Designing an antibody Fv against a SegE-like GIY-YIG protein

The target is a putative endonuclease SegE-like GIY-YIG domain-containing protein from Enterobacterales.

Target sequence (residues written without a prefix): MRITKDWEMYNPEQWELTDVDSGNYASFVYIIRFEDGRFYIGMKNVYKRLRDAKKLLSTTQSSDWKKYTGSSTKVNKLIDAGYDYEKSILWCFKTANEAAIVEAALICMFGLLPDNLNKAVMCKARLPLNGAALYGVIQTLIGELQ

Starting Fv (heavy chain H:, light chain L:, each numbered sequentially): VH: QVQLVQSGAEVKKPGSSVKVSCKASGGTLSHSIVSWVRQAPGQGLEWMGWILQADGRLNYAQKFQGRVIITADESSNTAYMELNSLKSEDTAVYYCAKRKNYSDDDSSESTGNAFQIWGQGTMVTVSS VL: DIVLTQTPLSLPVSLGDQASISCRSSQSLRKILYIDYVHWYLQKPGQSPKLLIYKDSNRFSGVPDRFSGSGSGTDFTLKISRVEAEDLGVYFCSQRDSNPYRTFGAGTKLELK

Structure prediction before any mutation:
């Protein structure tokens, strides 16, 4: 059985790890970072077949998010080969749509850097009617990257 | 358990070169960063550079750029640090260091790239 | 480049004293591409450095609980609640910079008065 690293909270003053599956969030955006500086940006749903935390039911099942190491073949090959890495939750969202927009924004901004391991930007998300809060999240995360 | 065993002490003349070896046992070096750190007598630790052999990635500290060559040989599981144009100021103990390989540990906790494993050190004395 | 400034450089103590060592980073590396941590090492005479505290405050395996690390941003501290003879030596802080290099503080020599 493959051993995976635990998730780190990027800003532990904002979230504890137990907040992720508290029922308040449907999805999160994450980064995986390797010892040599290569990195990957992704998103993950907290619950199976749930895109909006408001629709959580007592029968809703957890996803595999705790052990998740991304969908990238390259990233998983590096991890399986024994390369050291850290995986960090950057921001938790009430909806998968919000997470998808923020993920795409970060990949568009940082995916052109030589150490980025993302291969593509694939986003199918509707822009929200009241996007000011999400714009602020993107500005915060982009400002943290420089 | 990965262990790093370094080559023996060397006495060199100014202007010559030294090549220090760092052999790993209990795990492979090819998928992990090996760093080189030196310490002049009575002085602090000074990072020199690192290599990730399997991916052909390396970096040198600016101070040593042009004088240091860090290599690794997968077949012998050994990393090397060569320092050229030696001066008396290069008299130091030279260490190789790395973190514990992820695959060699049942722990899911990250140590944030801390150096858990150090070679025993190689004294290089540069004197006329 | 990140510069780590340790204070004091020499810390004379008596056995049983509390000791406190400071490490200040020239800049905070709280970037999503690179999360910055301070690690602490102890080097006893004639030995390789040994890891003591990792990720600011976590004691490495086998390290006594009289050692504690704290801090955030640019200011980090290592404390020893009651110094024992085996604690004497040189303490180094270390931090990864934005180009996955390592940097070390100059060291703090913990020695008997």
């Amino acid at each position: 059985m493959r051993i995976t690293k635990d998730w780190e909270m990027y800003n532990p003053e904002q979230w504890e790890l137990t907040d992720v599956d508290s029922g308040n969030y449907a999805s999160f955006v994450y980064i995986i970072r390797f010892e040599d500086g290569r990195f990957y940006i992704g998103m993950k749903n907290v619950y199976k077949r749930l895109r909006d935390a408001k629709k959580l039911l007592s029968t809703t099942q957890s996803s595999d998010w705790k052990k998740y190491t991304g969908s990238s073949t390259k990233v998983n090959k590096l991890i399986d080969a024994g390369y050291d890495y850290e995986k960090s939750i950057l921001w938790c969202f009430k909806t998968a749509n919000e997470a998808a927009i923020v993920e795409a924004a970060l990949i568009c901004m940082f995916g052109l850097l030589p150490d980025n391991l993302n291969k593509a930007v694939m986003c199918k998300a509707r822009l929200p009617l009241n996007g000011a809060a999400l714009y602020g999240v993107i500005q915060t995360l982009i400002g943290e990257l420089q | 358990q990965v262990q790093l065993v370094q080559s023996g002490a060397e006495v060199k003349k100014p202007g010559s070169s030294v090549k220090v070896s760092c052999k790993a046992s209990g795990g492979t070096l090819s998928h992990s960063i090996v760093s080189w750190v030196r310490q002049a007598p009575g002085q602090g630790l000074e990072w020199m550079g690192w290599i990730l052999q399997a991916d052909g990635r390396l970096n040198y500290a600016q101070k040593f750029q042009g004088r240091v060559i860090i290599t690794a040989d997968e077949s012998s599981n050994t990393a090397y640090m060569e320092l050229n144009s030696l001066k008396s100021e290069d008299t130091a103990v030279y260490y190789c260091a790395k973190r514990k390989n992820y695959s060699d540990d049942d722990s899911s906790e990250s140590t944030g790239n801390a150096f858990q494993i150090w070679g025993q050190g190689t004294m290089v004395t540069v004197s006329s | 480049d990140i510069v780590l400034t340790q204070t004091p450089l020499s810390l004379p103590v008596s056995l049983g004293d509390q000791a406190s060592i400071s490490c200040r980073s020239s800049q905070s590396l709280r970037k999503i591409l690179y999360i910055d941590y301070v690690h602490w090492y102890l080097q006893k005479p004639g030995q390789s450095p040994k890891l003591l505290i990792y990720k600011d405050s976590n004691r490495f395996s086998g390290v006594p609980d009289r050692f504690s690390g704290s801090g955030s941003g640019t200011d980090f501290t290592l404390k020893i609640s009651r110094v024992e003879a085996e604690d004497l030596g040189v303490y180094f802080c270390s931090q990864r910079d934005s180009n996955p290099y390592r940097t070390f503080g100059a060291g703090t020599k913990l020695e008997l008065k």

All structures and binding effects here are predicted by computation, not measured.

Trial 1 makes the mutations H:H31Q and H:R57H. H:H31 rests against A81 and Y83, while H:R57 forms salt bridges with D36 and D115, close to R38. The variant ranks far worse, so the starting design remains the template. It cannot be placed reliably on the target, which leaves the cause unclear.

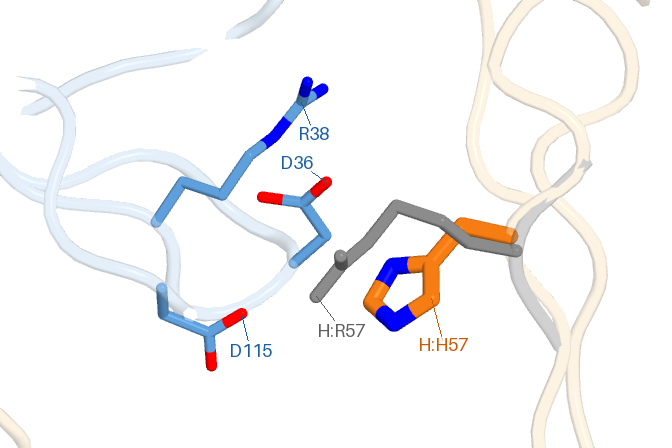
H:R57H overlaid on the template's pose near D36, R38 and D115, with the old side chain gray, the new one orange and target residues blue. Throughout, dashed lines are the polar contacts of just the one model drawn; a bond that most other predictions lack is treated as absent in the text.

Trial 2 combines L:I32L and L:P100V. The isoleucine touches Y10, L90 and L145 and hydrogen-bonds to R33 through its backbone; the proline grazes D36. The pair is predicted to be harmless but is not kept. L:L32 makes a backbone hydrogen bond with E144 instead, and L:V100 meets D36, so gains may offset losses.

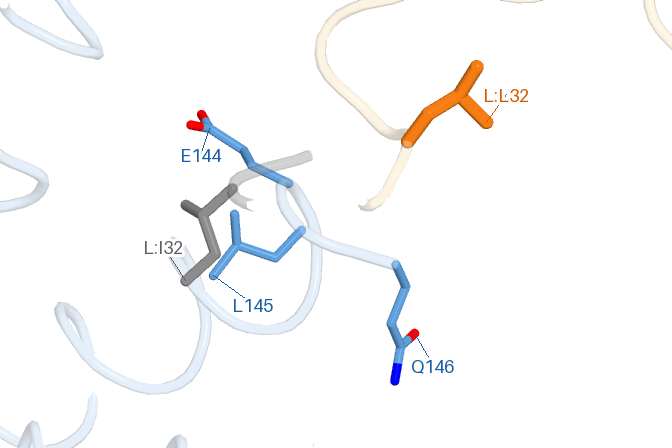
L:I32L near E144, L145 and Q146, with the template overlaid on the new pose.

Trial 3 tests H:W50N and L:R96H. The tryptophan lies against D36, and the arginine hydrogen-bonds to the E35 backbone. The modelled interaction gets much weaker. No dependable pose emerges; losing the broad tryptophan ring may matter, but neither mutation is isolated.

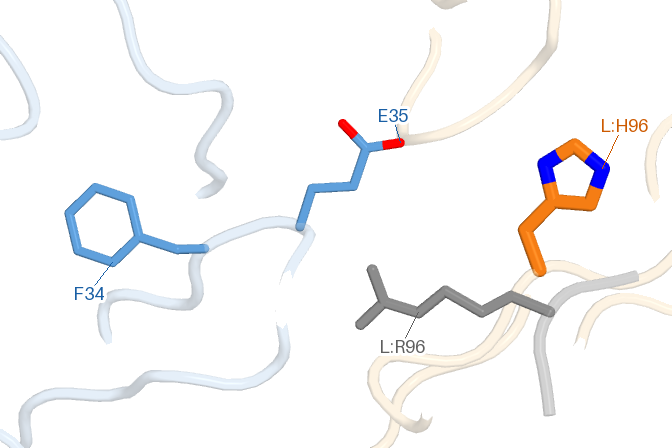
L:R96H beside F34 and E35.

Trial 4 pairs H:R57L, at the arginine bridging D36 and D115, with L:L33S, at a leucine touching F39 and L145. This ranks far below the template. H:L57 touches D36 without the salt bridges, and L:S33 contacts G37. Lost charge pairing, lost hydrophobic packing or both could be responsible.

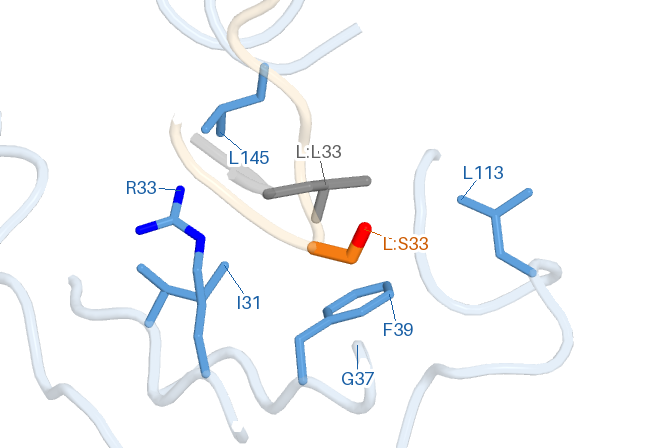
L:L33S among R33, G37, F39 and L145.

Trial 5 introduces H:W50R and H:D55F. H:W50 contacts D36, while H:D55 forms a salt bridge with R38 and a hydrogen bond with Y83. The combination is predicted to be very harmful. Its placement is uncertain, though phenylalanine's side chain could supply neither polar bond.

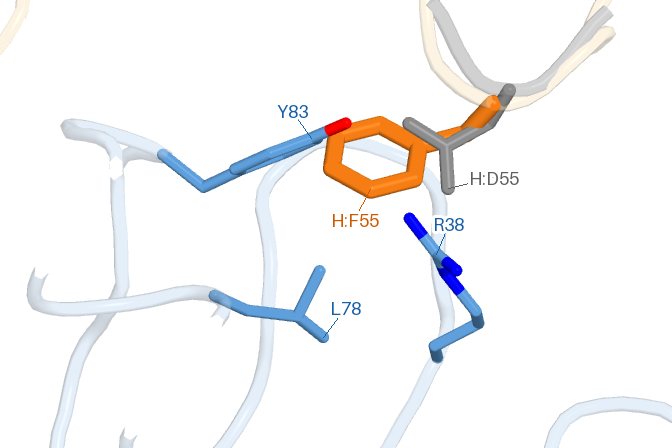
H:D55F overlaid on the template's pose near R38, L78 and Y83.

Trial 6 makes H:R99N and H:S110D in CDR-H3. The arginine touches E35 and pairs with D84, and the serine hydrogen-bonds to E86. The variant ranks worse. H:N99 hydrogen-bonds to D84, while H:D110 pairs with K5 but sits near E8 and E86. Repulsion between these acids is a plausible cause, and H:Y102 and H:S108 also lose hydrogen bonds.

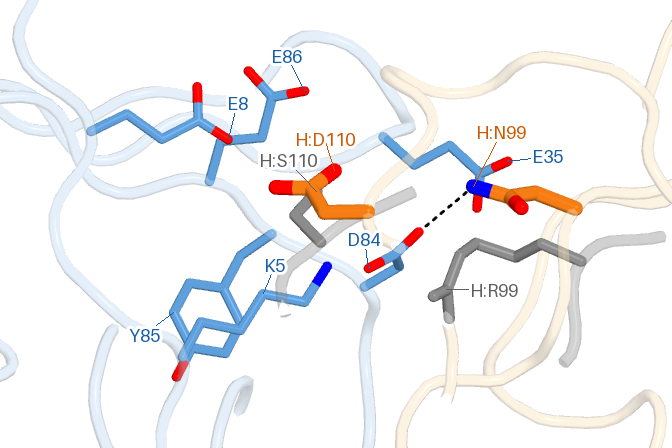
H:S110D and H:R99N with K5, E8, D84 and E86.

Trial 7 brings in H:D55Q and L:Y34I. The aspartate bonds with R38 and Y83, whereas the tyrosine only brushes R33. The modelled interaction weakens. L:I34 remains peripheral, and H:Q55 hydrogen-bonds to both old partners, suggesting that the missing negative charge opposite R38 matters.

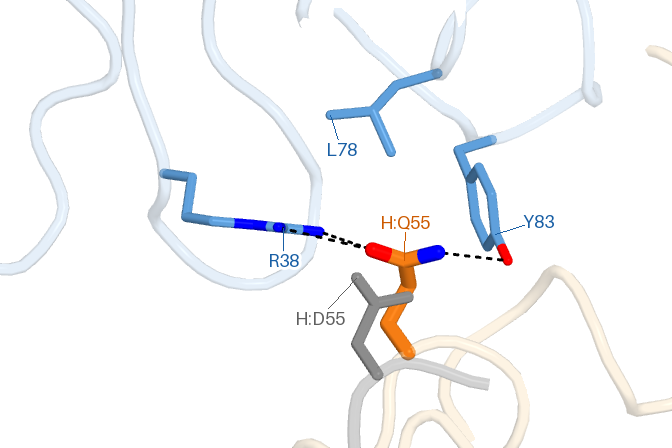
H:D55Q with R38, L78 and Y83.

Trial 8 tests H:S108T and H:N113F. The serine touches K5 and hydrogen-bonds to D6, and the asparagine contacts E35. The variant ranks better and becomes the template. H:T108 keeps those contacts and adds T4, while H:F113 spreads across F34, E35, D84, Y85 and E86. The ring's wider coverage probably helps, though either mutation could contribute.

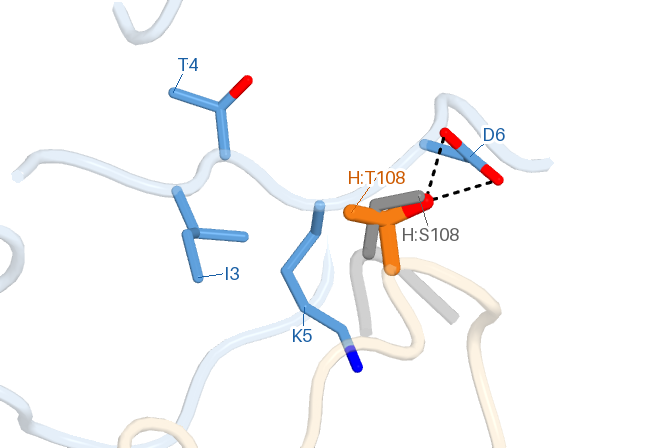
H:S108T along I3, T4, K5 and D6.

Trial 9 combines H:R99L and H:D105E. The arginine touches E35 and D84 and now pairs with E86, close to the positive K5; the aspartate has no stable contact. The ranking hardly moves, and the template stays. H:L99 still touches E35 and D84, and H:E105 grazes I3, so the charge at H:99 appears dispensable.

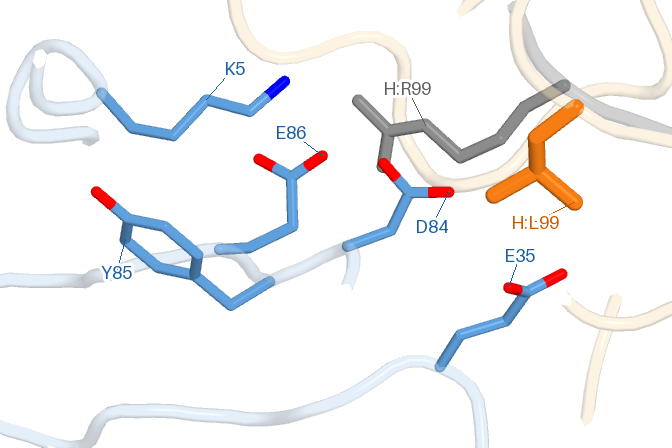
H:R99L near K5, E35, D84 and E86.

Trial 10 makes H:R57A and L:R102I. The first arginine bridges D36 and D115, and the second just reaches E35. Together the mutations are predicted to be harmless, and neither is kept. Both new residues lack steady contact, while H:A54 gains contact with Y83. The H:R57 salt bridges thus seem unnecessary here, and their loss alone may not explain trials 1 and 4.

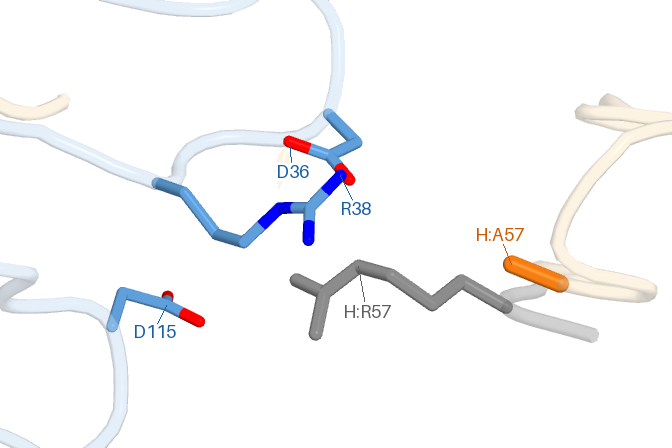
H:R57A with D36, R38 and D115.

Trial 11 introduces H:I33L and H:E109K. The isoleucine lies against E35 and D36, and the glutamate's backbone hydrogen-bonds to K5. The modelled interaction gets stronger, and both mutations enter the template. H:L33 keeps the same contacts, H:K109 forms a salt bridge with D6, and H:D105 gains one with K5. Better charge matching along this target loop is a likely reason.

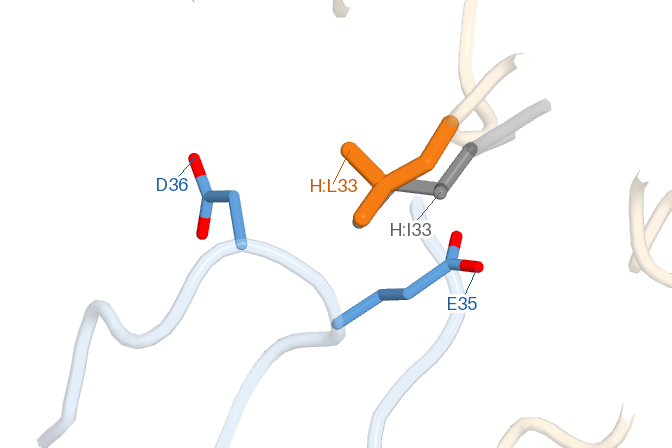
H:I33L against E35 and D36.

Trial 12 tests H:S110G and L:R96Q, replacing side chains that hydrogen-bond to E86 and the E35 backbone, respectively. The variant ranks about level with the template, which is retained. The H:G110 backbone bonds to E8, and L:Q96 scarcely reaches E35. The new bond may partly compensate for those lost.

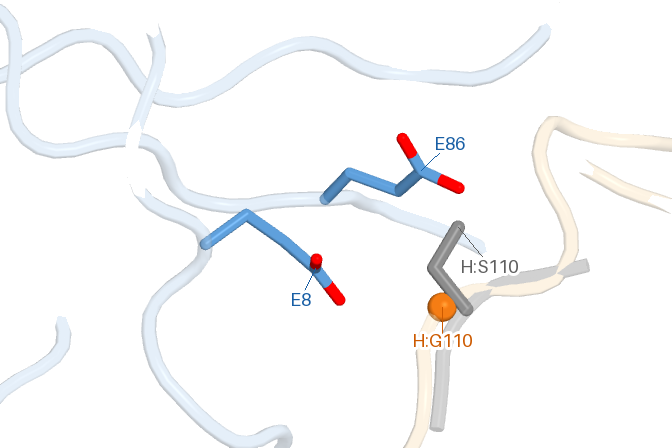
H:S110G near E8 and E86.

Trial 13 makes H:R99P and L:I35P. The arginine touches E35 and pairs with D84 near K5, and the isoleucine contacts Y10 and R33. The pair is predicted to be helpful and joins the template. H:P99 retains only E35 and L:P35 only R33, while L:K55 gains a salt bridge with E86. Since leucine at H:99 also removed the charge near K5 without a gain, loop stiffening by either proline is a more plausible explanation than relieved repulsion alone.

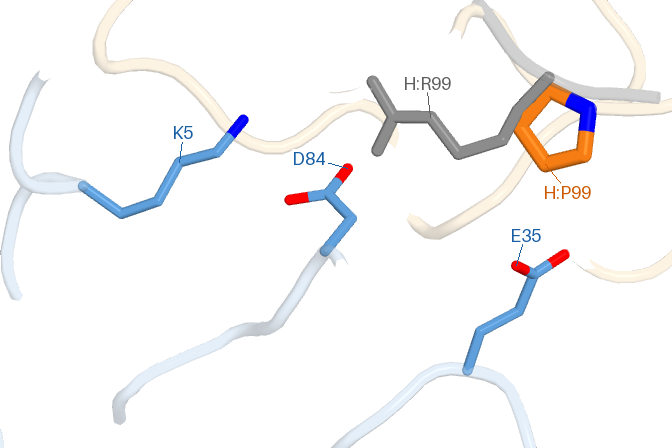
H:R99P with K5, E35 and D84.

Trial 14 combines H:S103T and H:G112V, at residues that lightly touch R2 and E86, respectively. The result ranks worse. Both replacements make only marginal contact, but H:S110 loses its bond to E86 and L:R96 its bond to F34. The branched side chains may distort CDR-H3.

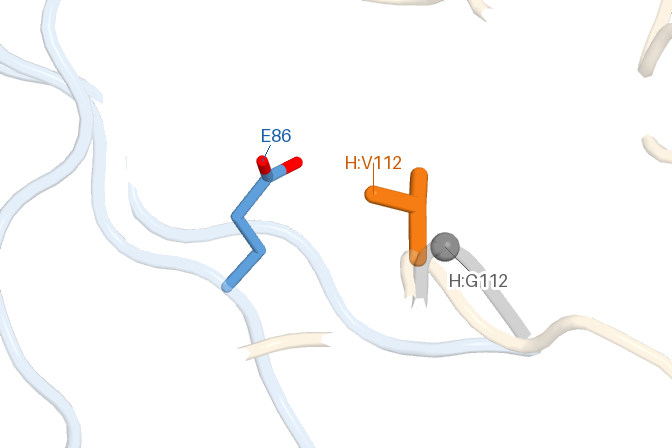
H:G112V beside E86.

Trial 15 tests L:R30D and L:R96L. The L:R30 backbone hydrogen-bonds to Y10, and L:R96 bonds to the backbone of F34 and E35. The modelled interaction gets weaker. L:D30 lies near E144, and L:L96 has no lasting contact. As glutamine at L:96 was tolerated in trial 12, repulsion from E144 may add to the cost of the lost bonds.

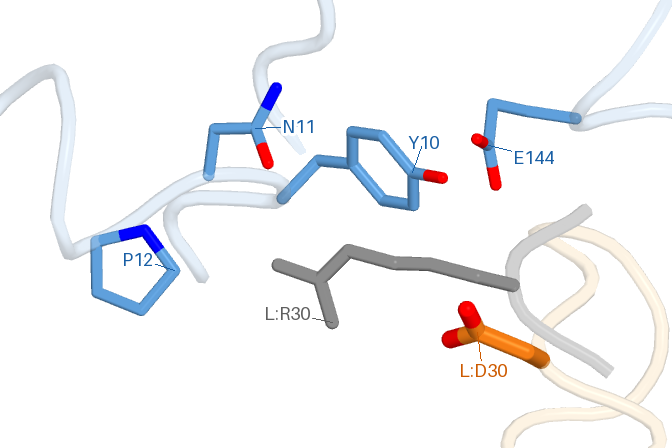
L:R30D near Y10, P12 and E144.

The best design is the template from trial 13, which ranks far better than the start and carries H:I33L, H:R99P, H:S108T, H:E109K, H:N113F and L:I35P.

Final Fv: VH: QVQLVQSGAEVKKPGSSVKVSCKASGGTLSHSLVSWVRQAPGQGLEWMGWILQADGRLNYAQKFQGRVIITADESSNTAYMELNSLKSEDTAVYYCAKPKNYSDDDSTKSTGFAFQIWGQGTMVTVSS VL: DIVLTQTPLSLPVSLGDQASISCRSSQSLRKILYPDYVHWYLQKPGQSPKLLIYKDSNRFSGVPDRFSGSGSGTDFTLKISRVEAEDLGVYFCSQRDSNPYRTFGAGTKLELK

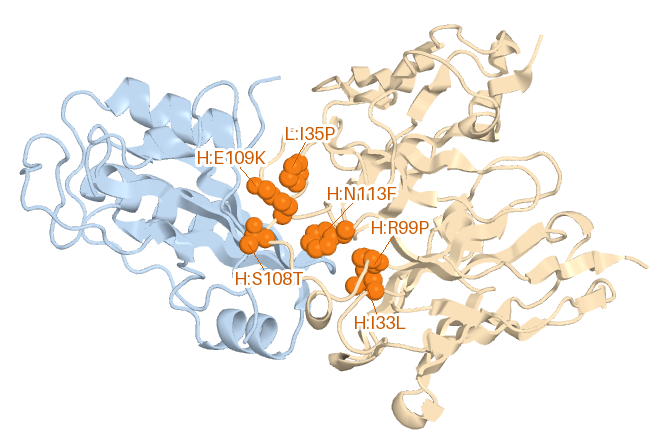
The final complex, with the target pale blue, the binder pale orange and the mutated side chains as orange spheres.

The predictions favor aromatic packing from CDR-H3, with H:F113 across F34, E35 and D84 to E86, and H:Y102 against the target's N-terminal loop and G82 to Y85. They also favor locally matched charges: an acid at H:55 for R38, a lysine at H:109 for D6, and L:K55 for E8 and E86. Hydrophobic L:I32 and L:L33 cover the patch around F39, L90 and F110, while H:L33 and H:W50 rest on D36. Prolines suit H:99 and L:35 together, and the salt bridges of H:R57 and H:R99 appear optional.

Because mutations came in pairs, these assignments remain inferences. The predictions argue against acids at H:110 or L:30, a neutral H:55, serine at L:33, replacing H:W50, and branched side chains together at H:103 and H:112.